Engineer: The target is a DUF1566 domain-containing protein from Campylobacter concisus: HAEELSTACYRDNDKNVVICSEKKLGRLMWQDEKQSFQGTWEQAQEYCKIVNLAGYRDWRLPTETELLSITERSNPALNTAFKYIADPKYSDYWSQTKYAIGSSYPWFVGFSLGYAGWNCVYCRLFVRCVRQY

The starting binder is an antibody Fv, numbered sequentially along each chain: VH: QVQLVQSGAEVKKPGSSVKVSCKASGGTSSNYVISWVRQAPGQGLEWMGGIFLLLEKPNYAQKFQGRVTITADESTSTAYMELSSLRSEDTAVYYCARHDVGPRYFEFWGQGTLVTVSS VL: DIVMTQSPDSLAVSLGERATINCKSSQSLFHRTMQKNLLAWYQQKPGQPPKLLIYWASTRESGVPDRFSGSGSGTDFTLTISSLQAEDVAVYYCQQYLSRLLTFGQGTKVEIK

Folding the sequences together gives this model.
Amino acid sequence: HAEELSTACYRDNDKNVVICSEKKLGRLMWQDEKQSFQGTWEQAQEYCKIVNLAGYRDWRLPTETELLSITERSNPALNTAFKYIADPKYSDYWSQTKYAIGSSYPWFVGFSLGYAGWNCVYCRLFVRCVRQY
Amino acid sequence: QVQLVQSGAEVKKPGSSVKVSCKASGGTSSNYVISWVRQAPGQGLEWMGGIFLLLEKPNYAQKFQGRVTITADESTSTAYMELSSLRSEDTAVYYCARHDVGPRYFEFWGQGTLVTVSS
Amino acid sequence: DIVMTQSPDSLAVSLGERATINCKSSQSLFHRTMQKNLLAWYQQKPGQPPKLLIYWASTRESGVPDRFSGSGSGTDFTLTISSLQAEDVAVYYCQQYLSRLLTFGQGTKVEIK
């Protein structure tokens, strides 16, 4: 039986956060609220700076690698500790990681299909903020 | 300039396992996936799974879940595919192929490893 | 799973003539956010690994001759070789990468008539 690896995560239902431990990334606390912010890449970065959740104000936009760490084989392709996803069929989430060719192409991760992409600087995508725990 | 070099051909008996290696060279980061694609004689291409090298995190095709184990050693840029409980229909050329963590088209391919399963 | 169906299974074309290979997917390959069709074409010659020809349905990979072109959108895609050369004898595969469960068409063998 081949083992399907996933990031170890658990949800704090009182605080609406998910805490994940990953060997290379350490412990991360993720926003998991019913309402997901949606905006341009610039708006997404500013949104995470102002989030006050679980008594913390040091939230940020995740890197592409951090978002990929919470993907799963499930449908939607999001770790099952998470309670909320904006739209399970079309949920693309911004990352802070910039595409190496030109500065106008930030990365995003889609959880309907579990992949990363770019070429959508002016699109309004969803946001799931993260912080180091 | 990316190159993928695979381990050599193997002859195996039914019920045994095989482990094929794929070493990547010509890059400066581990932000890519090594996938395994097999091709039985006279047949088409079949994706088996892959591994995100940076996180050493595998993903498997449903058909191979439970029989395939894909691992990696990021420090040597080497991925491994182990297929267990071999059957004669597992006779195939096994390719590794590389794509970035974005869209999953295969820009770079290894030379292929023939695995023959015969009694 | 997204099923990829190619037609024809084999094709014989005279040197210098046009070869046309069709690929149909069981669901649309258009990604709304990227505004791209997530389909690739590969060429595989005997004894060799596949070689990427086209990605995003119509973008030619570096080093691929201009005679190869991809077209189509949604569920219907076409690979065209505008003037078949001897070295183009191969099996051609389409592949979708919209789903994380990657799938290939069954292949189309192109031969010289």
């Amino acid at each position: 039986h081949a083992e399907e690896l996933s990031t170890a995560c658990y949800r704090d239902n009182d605080k609406n956060v998910v805490i994940c431990s990953e060997k290379k990334l350490g412990r991360l606390m993720w926003q998991d609220e019913k309402q997901s912010f949606q905006g341009t890449w610039e708006q997404a970065q500013e949104y995470c700076k102002i989030v006050n959740l679980a008594g913390y104000r040091d939230w940020r936009l995740p890197t592409e690698t951090e978002l990929l760490s919470i993907t799963e084989r499930s449908n939607p392709a999001l770790n099952t500790a998470f309670k909320y996803i904006a739209d399970p069929k079309y949920s693309d989430y911004w990352s802070q990681t910039k595409y190496a060719i030109g500065s106008s192409y930030p990365w995003f991760v889609g959880f309907s299909l579990g992949y990363a992409g770019w070429n959508c600087v002016y699109c309004r995508l969803f946001v799931r903020c993260v912080r180091q725990y | 300039q990316v190159q993928l070099v695979q381990s050599g051909a193997e002859v195996k008996k039914p019920g045994s396992s095989v482990k094929v290696s794929c070493k990547a060279s010509g890059g400066t980061s581990s932000n890519y996936v090594i996938s395994w694609v097999r091709q039985a004689p006279g047949q088409g291409l079949e994706w088996m799974g892959g591994i995100f090298l940076l996180l050493e995190k595998p993903n498997y095709a449903q058909k191979f879940q439970g029989r395939v184990t894909i691992t990696a050693d990021e420090s040597t840029s080497t991925a491994y595919m182990e297929l267990s409980s071999l059957r004669s229909e597992d006779t195939a050329v096994y390719y590794c192929a590389r794509h970035d963590v974005g869209p999953r088209y295969f820009e770079f391919w290894g030379q292929g490893t023939l695995v023959t399963v015969s009694s | 799973d997204i099923v990829m169906t190619q037609s024809p299974d084999s094709l014989a074309v005279s040197l210098g003539e046009r070869a046309t290979i069709n690929c149909k997917s069981s669901q649309s390959l258009f990604h709304r956010t990227m505004q791209k069709n997530l389909l690739a074409w590969y060429q595989q010659k005997p004894g060799q690994p596949p070689k990427l020809l086209i990605y995003w349905a119509s973008t030619r990979e570096s080093g691929v001759p201009d005679r190869f072109s991809g077209s189509g959108s949604g569920t219907d895609f076409t690979l065209t070789i505008s003037s078949l050369q001897a070295e183009d004898v191969a099996v051609y595969y389409c592949q979708q990468y919209l789903s994380r469960l990657l799938t290939f068409g069954q292949g189309t063998k192109v031969e010289i008539k």

Where do they meet?

Analyst: The heavy chain covers a target helix bearing E64, T65, L68 and S69, and forms salt bridges with target K24. The light chain lies across target F108, L113 and Y115, reaching D92 and R73. All structures and binding outcomes here are computed, not measured.

Engineer: The opening round makes light-chain H31P and L101Q. The CDR-L1 histidine contacts target F108 and hydrogen-bonds to Y115; the CDR-L3 leucine grazes R73. Which way would binding move?

Analyst: Downward, the predictions say, so the start remains the current lead. No reliable pose emerges. Proline cannot make that hydrogen bond and may distort the loop, though either substitution could be responsible.

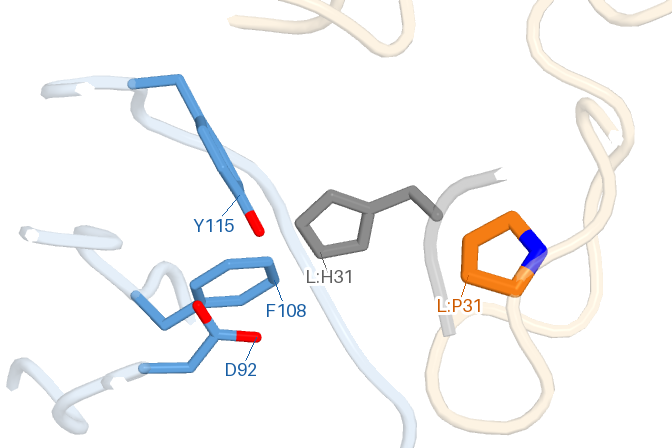
Light-chain H31P near target D92, F108 and Y115, with old side chains gray, new ones orange and target residues blue. Throughout, dashed lines are the polar contacts of just the one model drawn; a bond that most other predictions lack is treated as absent in the text.

Engineer: Suppose we swap in heavy-chain V101I and light-chain M34Q. The CDR-H3 valine rests on target E64 and L68, the CDR-L1 methionine on F108 and G117. An upgrade?

Analyst: Yes, a predicted upgrade, and both carry forward. The longer isoleucine also reaches target W107, while glutamine hydrogen-bonds to Y115 and the W118 backbone. Either gain could explain it.

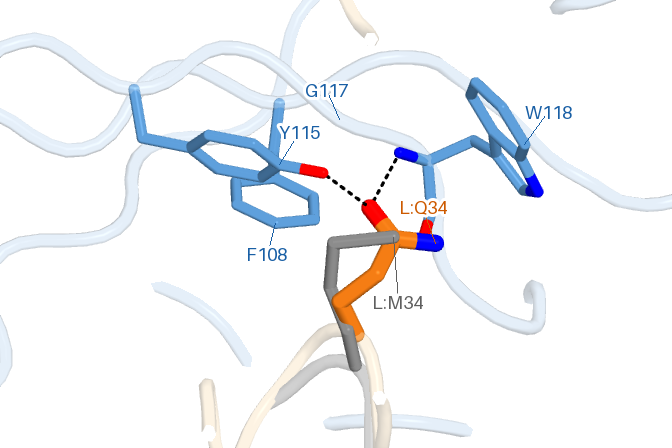
Light-chain M34Q with target F108, Y115, G117 and W118.

Engineer: Next come heavy-chain P103S and light-chain T33H. The proline leans on target W118; the threonine hydrogen-bonds to D92 and touches F108, N119 and L125. Is binding more or less avid?

Analyst: Far less avid, by prediction, and the complex cannot be placed with confidence. Histidine may be too bulky for the threonine's niche, but serine could also loosen CDR-H3.

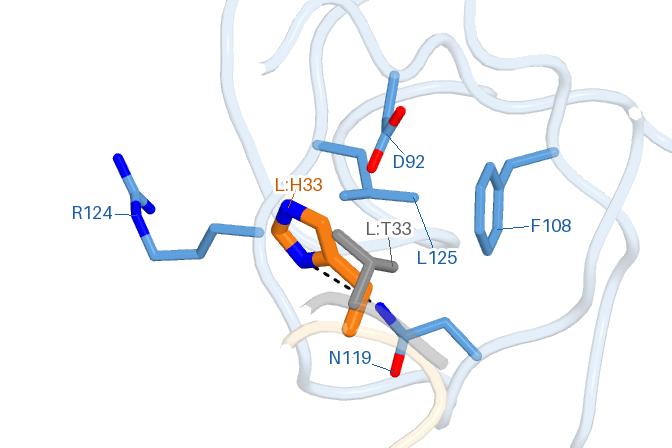
Light-chain T33H among target D92, F108, N119 and L125.

Engineer: Take heavy-chain L54S and I101A. The CDR-H2 leucine skims target K24 and T65; the isoleucine meets E64, L68 and W107. Where would binding go?

Analyst: Probably nowhere; the prediction stays flat and the current lead stands. Serine skims the same residues, and alanine only brushes target W107. Neither larger side chain seems essential.

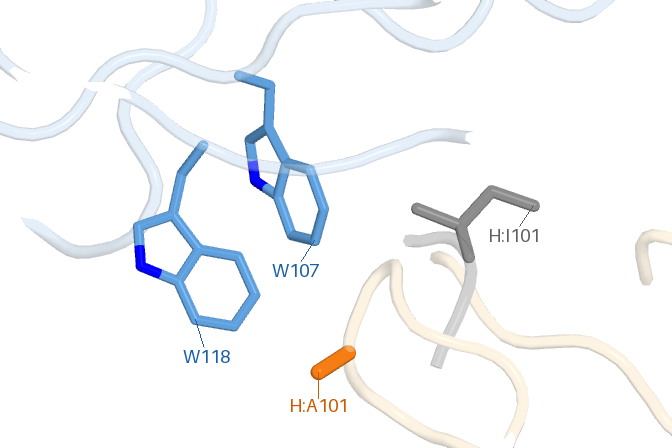
Heavy-chain I101A near target W107 and W118, with the earlier binder overlaid on the new pose.

Engineer: Consider heavy-chain P103D with light-chain R100F and L101W. The proline sits on target W118. The arginine contacts E72, R73 and G114 and pairs backbones with L113, while the leucine grazes R73. Would that improve things?

Analyst: Yes, a large predicted improvement, and all three join the current lead. Phenylalanine lies against target L68, T71 and G114 through A116, pairing backbones with G114. Tryptophan covers E72, R73, A77 and L113, while aspartate hardly meets W118. The rings plausibly bury more surface, and removing a positive charge beside target R73 may help, though no substitution is isolated.

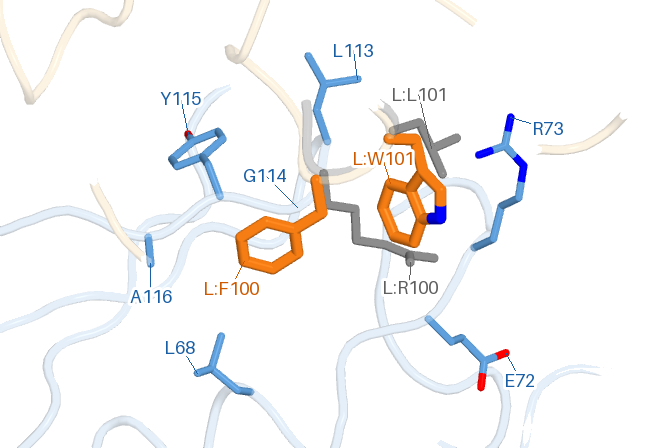
Light-chain R100F and L101W with target L68, E72, R73 and L113 through A116.

Engineer: What about light-chain H31I and L98I? The histidine now rests on target F108 and Y115, the CDR-L3 leucine on L113. More avid or less?

Analyst: More avid in the model, so both are kept. The isoleucines touch target Y115 and L113 respectively. Their branched shapes might steady the loops, but the contacts don't explain the gain.

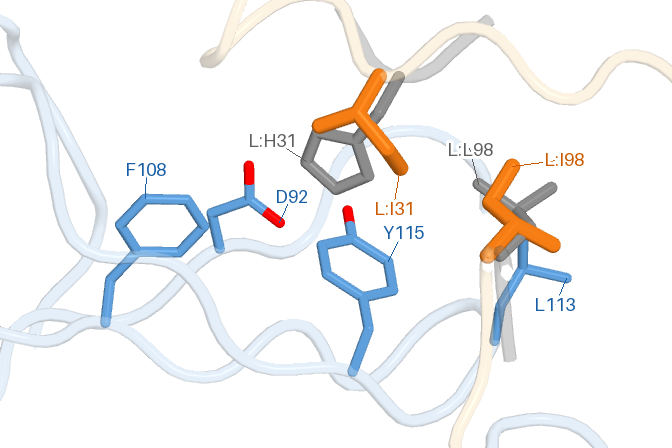
Light-chain L98I and H31I near target F108, L113 and Y115.

Engineer: Say the current lead acquires heavy-chain G102F and light-chain F100V. The CDR-H3 glycine lies just against target W107 and A116; the phenylalanine spans L68 and G114 through A116. Which direction?

Analyst: Steeply downward, in prediction, with no dependable pose. Valine probably underfills the ring's space, while the new phenylalanine may crowd the heavy-chain loop.

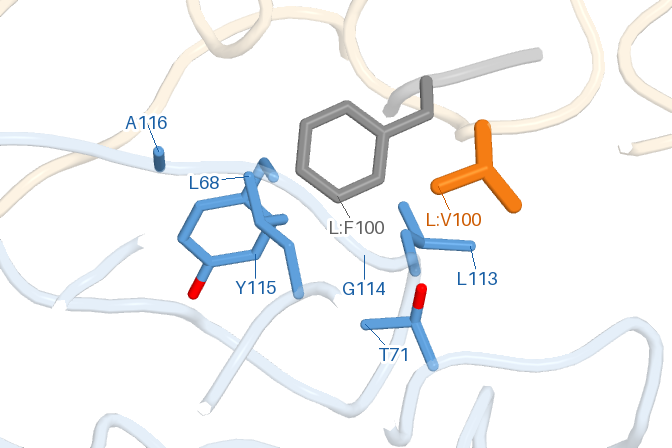
Light-chain F100V with target L68, G114, Y115 and A116.

Engineer: Suppose we use heavy-chain S30N and L54S with light-chain E61A. Only the leucine touches the target, lightly, at K24 and T65. Any improvement?

Analyst: No, the prediction is more of a wash, and none is kept. Serine brushes the same spots and the other two make no lasting contact, so these positions look peripheral.

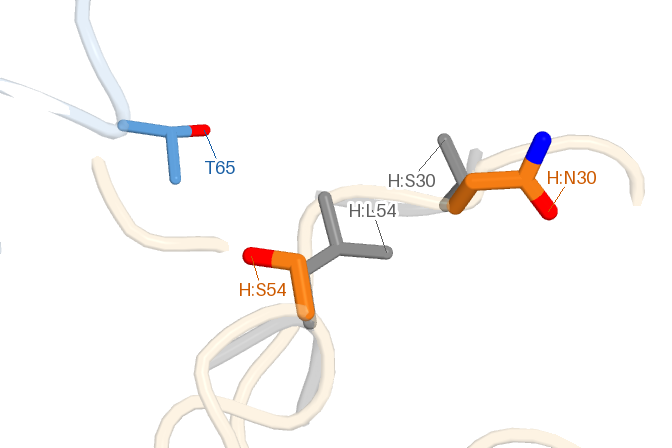
Heavy-chain L54S and S30N, with target T65.

Engineer: This round combines heavy-chain L54F and K57N with light-chain I98L. The leucine skims target K24 and T65, the CDR-H2 lysine hydrogen-bonds to the backbone of L68, S69 and T71, and the isoleucine touches L113. Tighter or looser?

Analyst: Much looser, as modelled. Phenylalanine settles on target T65 and leucine keeps L113, but asparagine turns to S6. Lysine's long, charged side chain suits the exposed carbonyls at a helix end, so losing it is a likely contributor.

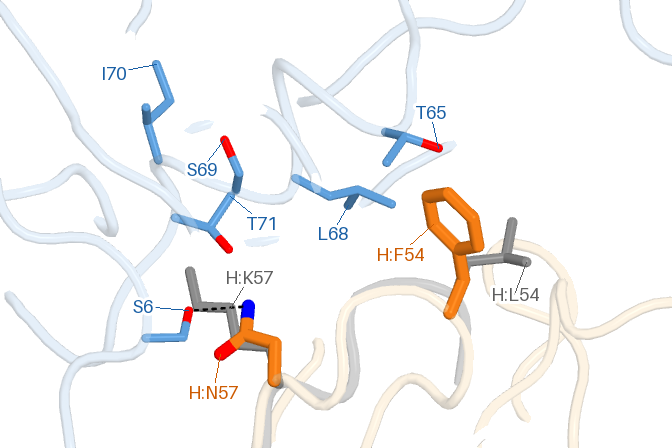
Heavy-chain K57N and L54F with target S6, T65, L68, S69 and T71.

Engineer: Now heavy-chain R104P and light-chain W101K. The CDR-H3 arginine lies on target Y115 and hydrogen-bonds to the A116 backbone; the tryptophan covers E72, R73 and A77. How would binding shift?

Analyst: Sharply downward, the model suggests, and the pose is uncertain. Proline cannot donate that hydrogen bond, and lysine trades a broad ring for a positive charge near target R73. Both could hurt.

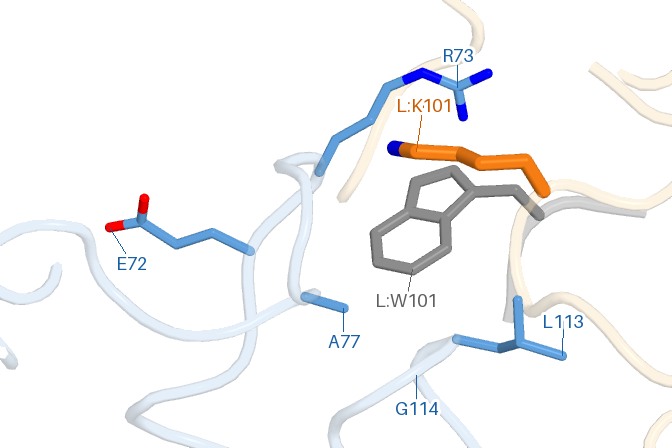
Light-chain W101K near target E72, R73 and A77, overlaid on the earlier design's pose.

Engineer: Suppose heavy-chain G102F comes with light-chain S99A. The glycine borders target W107 and A116, and the CDR-L3 serine rests on L113. Is that a step up?

Analyst: No, a large predicted downgrade. Phenylalanine reaches target E64 and W107, and alanine only grazes L113 and G114. Elsewhere, heavy-chain N31 loses target E64 and heavy-chain L55 loses target L68, suggesting the ring pushes the heavy chain out of position.

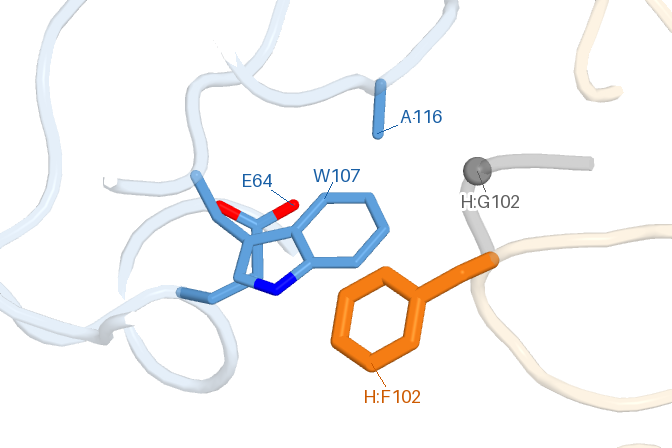
Heavy-chain G102F with target E64, W107 and A116.

Engineer: Take heavy-chain L55F and R104I with light-chain I98N. The CDR-H2 leucine nestles among target E22, L25, T65, L68 and S69. The arginine holds Y115 and A116, the isoleucine L113. More or less avid?

Analyst: Much less avid, by prediction, without a trustworthy pose. The ring may overfill the leucine's pocket, the arginine's hydrogen bond is removed, and asparagine suits target L113 poorly. Their shares can't be separated.

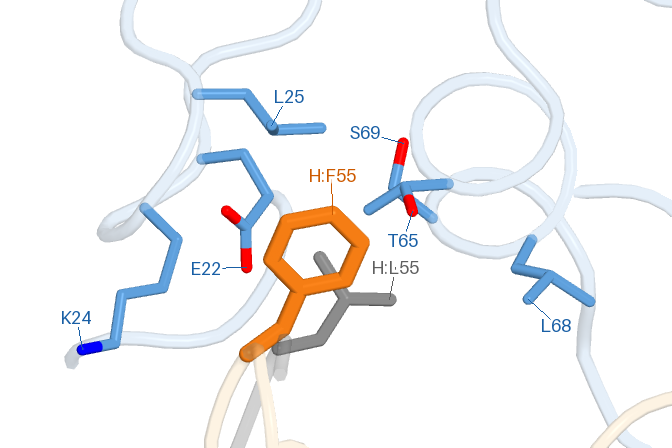
Heavy-chain L55F among target E22, L25, T65, L68 and S69, overlaid on the earlier design's pose.

Engineer: Imagine heavy-chain G102L with light-chain T33V. The glycine flanks target W107 and A116; the threonine hydrogen-bonds to D92 and touches F108 and C120. Up or down?

Analyst: Far down, in the prediction. Leucine contacts target Y99, W107, A116 and G117, yet the same heavy-chain contacts with E64 and L68 disappear. Valine, lacking a hydroxyl, gives up D92 and touches N119. Crowding and the missing hydrogen bond may both matter.

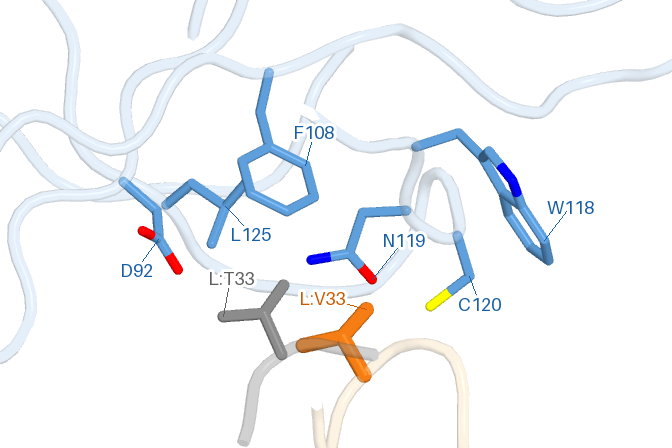
Light-chain T33V with target D92, F108, N119 and C120.

Engineer: Suppose we introduce heavy-chain K57Y and light-chain I98E. The lysine binds the target backbone at L68, S69 and T71, and the isoleucine meets L113. An upgrade?

Analyst: No, a severe predicted downgrade, with no convincing pose. Tyrosine probably cannot replace lysine's hydrogen bonds, and glutamate puts a charge against a greasy surface.

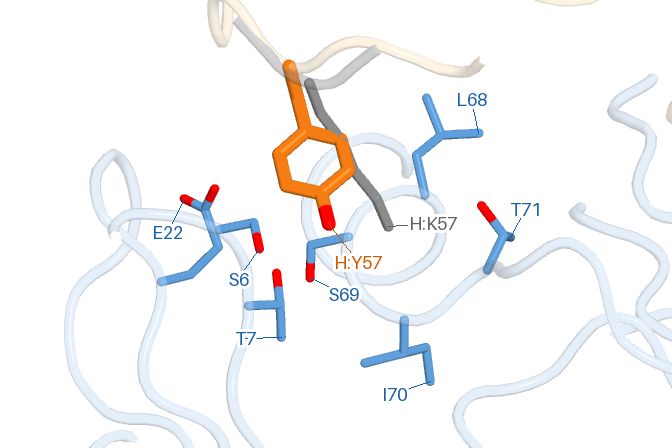
Heavy-chain K57Y near target L68, S69 and T71, overlaid on the earlier design's pose.

Engineer: Consider heavy-chain L54F and light-chain W101L. The leucine grazes target K24 and T65; the tryptophan spans E72, R73 and A77. Stronger or weaker?

Analyst: Weaker, as computed. Phenylalanine rests on target K24 and T65, while the new leucine retains only R73. Reduced coverage may be the cause, but heavy-chain contacts with target E64, L68 and W107 also vanish, as in the earlier round with heavy-chain L54F.

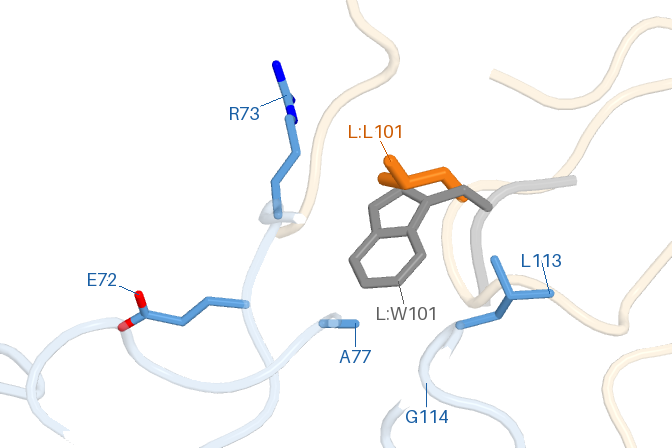
Light-chain W101L with target E72, R73 and A77.

Engineer: What if the current lead gains heavy-chain G102Y and light-chain I31V? The glycine adjoins target W107 and A116, and the isoleucine touches Y115. Which way then?

Analyst: Strongly downward, the model indicates. Tyrosine meets target E64 and W107, while valine loses steady contact. Heavy-chain N31, L55 and I101 lose target E64, L68 and W107 respectively, again suggesting too little room.

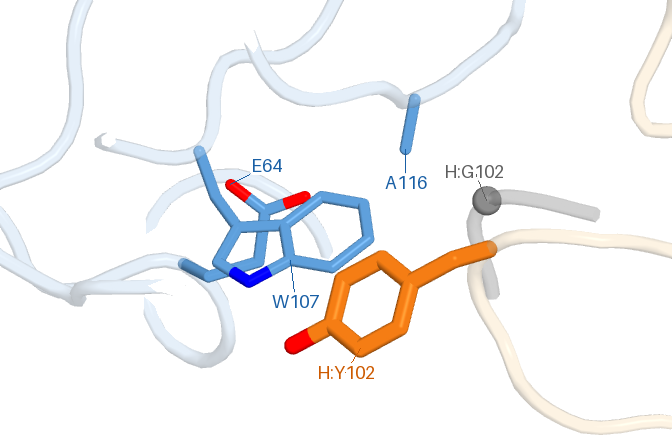
Heavy-chain G102Y with target E64, W107 and A116.

Engineer: So which design is best overall?

Analyst: The one with heavy-chain V101I and P103D plus light-chain H31I, M34Q, L98I, R100F and L101W. It is predicted to bind far better than the start, with moderate confidence in its interface: VH: QVQLVQSGAEVKKPGSSVKVSCKASGGTSSNYVISWVRQAPGQGLEWMGGIFLLLEKPNYAQKFQGRVTITADESTSTAYMELSSLRSEDTAVYYCARHDIGDRYFEFWGQGTLVTVSS VL: DIVMTQSPDSLAVSLGERATINCKSSQSLFIRTQQKNLLAWYQQKPGQPPKLLIYWASTRESGVPDRFSGSGSGTDFTLTISSLQAEDVAVYYCQQYISFWLTFGQGTKVEIK

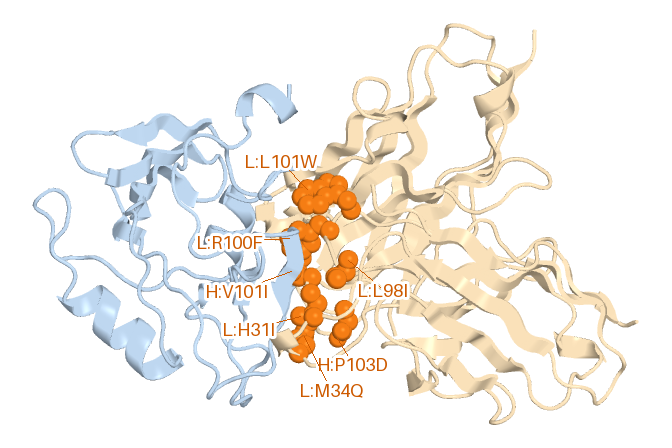
The whole final complex, with the target pale blue, the binder pale orange and side chains that differ from the start as orange spheres.

Engineer: What does this target want from a binder?

Analyst: The predictions favor aromatic rings at light-chain 100 and 101, covering target L68, G114 through A116 and the R73 loop. They favor compact hydrophobic residues at light-chain 31 and 98 against target Y115 and L113, and a leucine at heavy-chain 55 beside the helix. Polar anchors complete the interface: heavy-chain K57 and R104 to the target backbone, heavy-chain E56 and E74 to target K24, and light-chain T33 to target D92.

The predictions argue against replacing heavy-chain G102 with anything bulky, shrinking the light-chain rings, making light-chain 98 polar or removing those anchors. Heavy-chain 54 and 101 tolerate small side chains. Since substitutions always come in groups here, each preference remains an inference.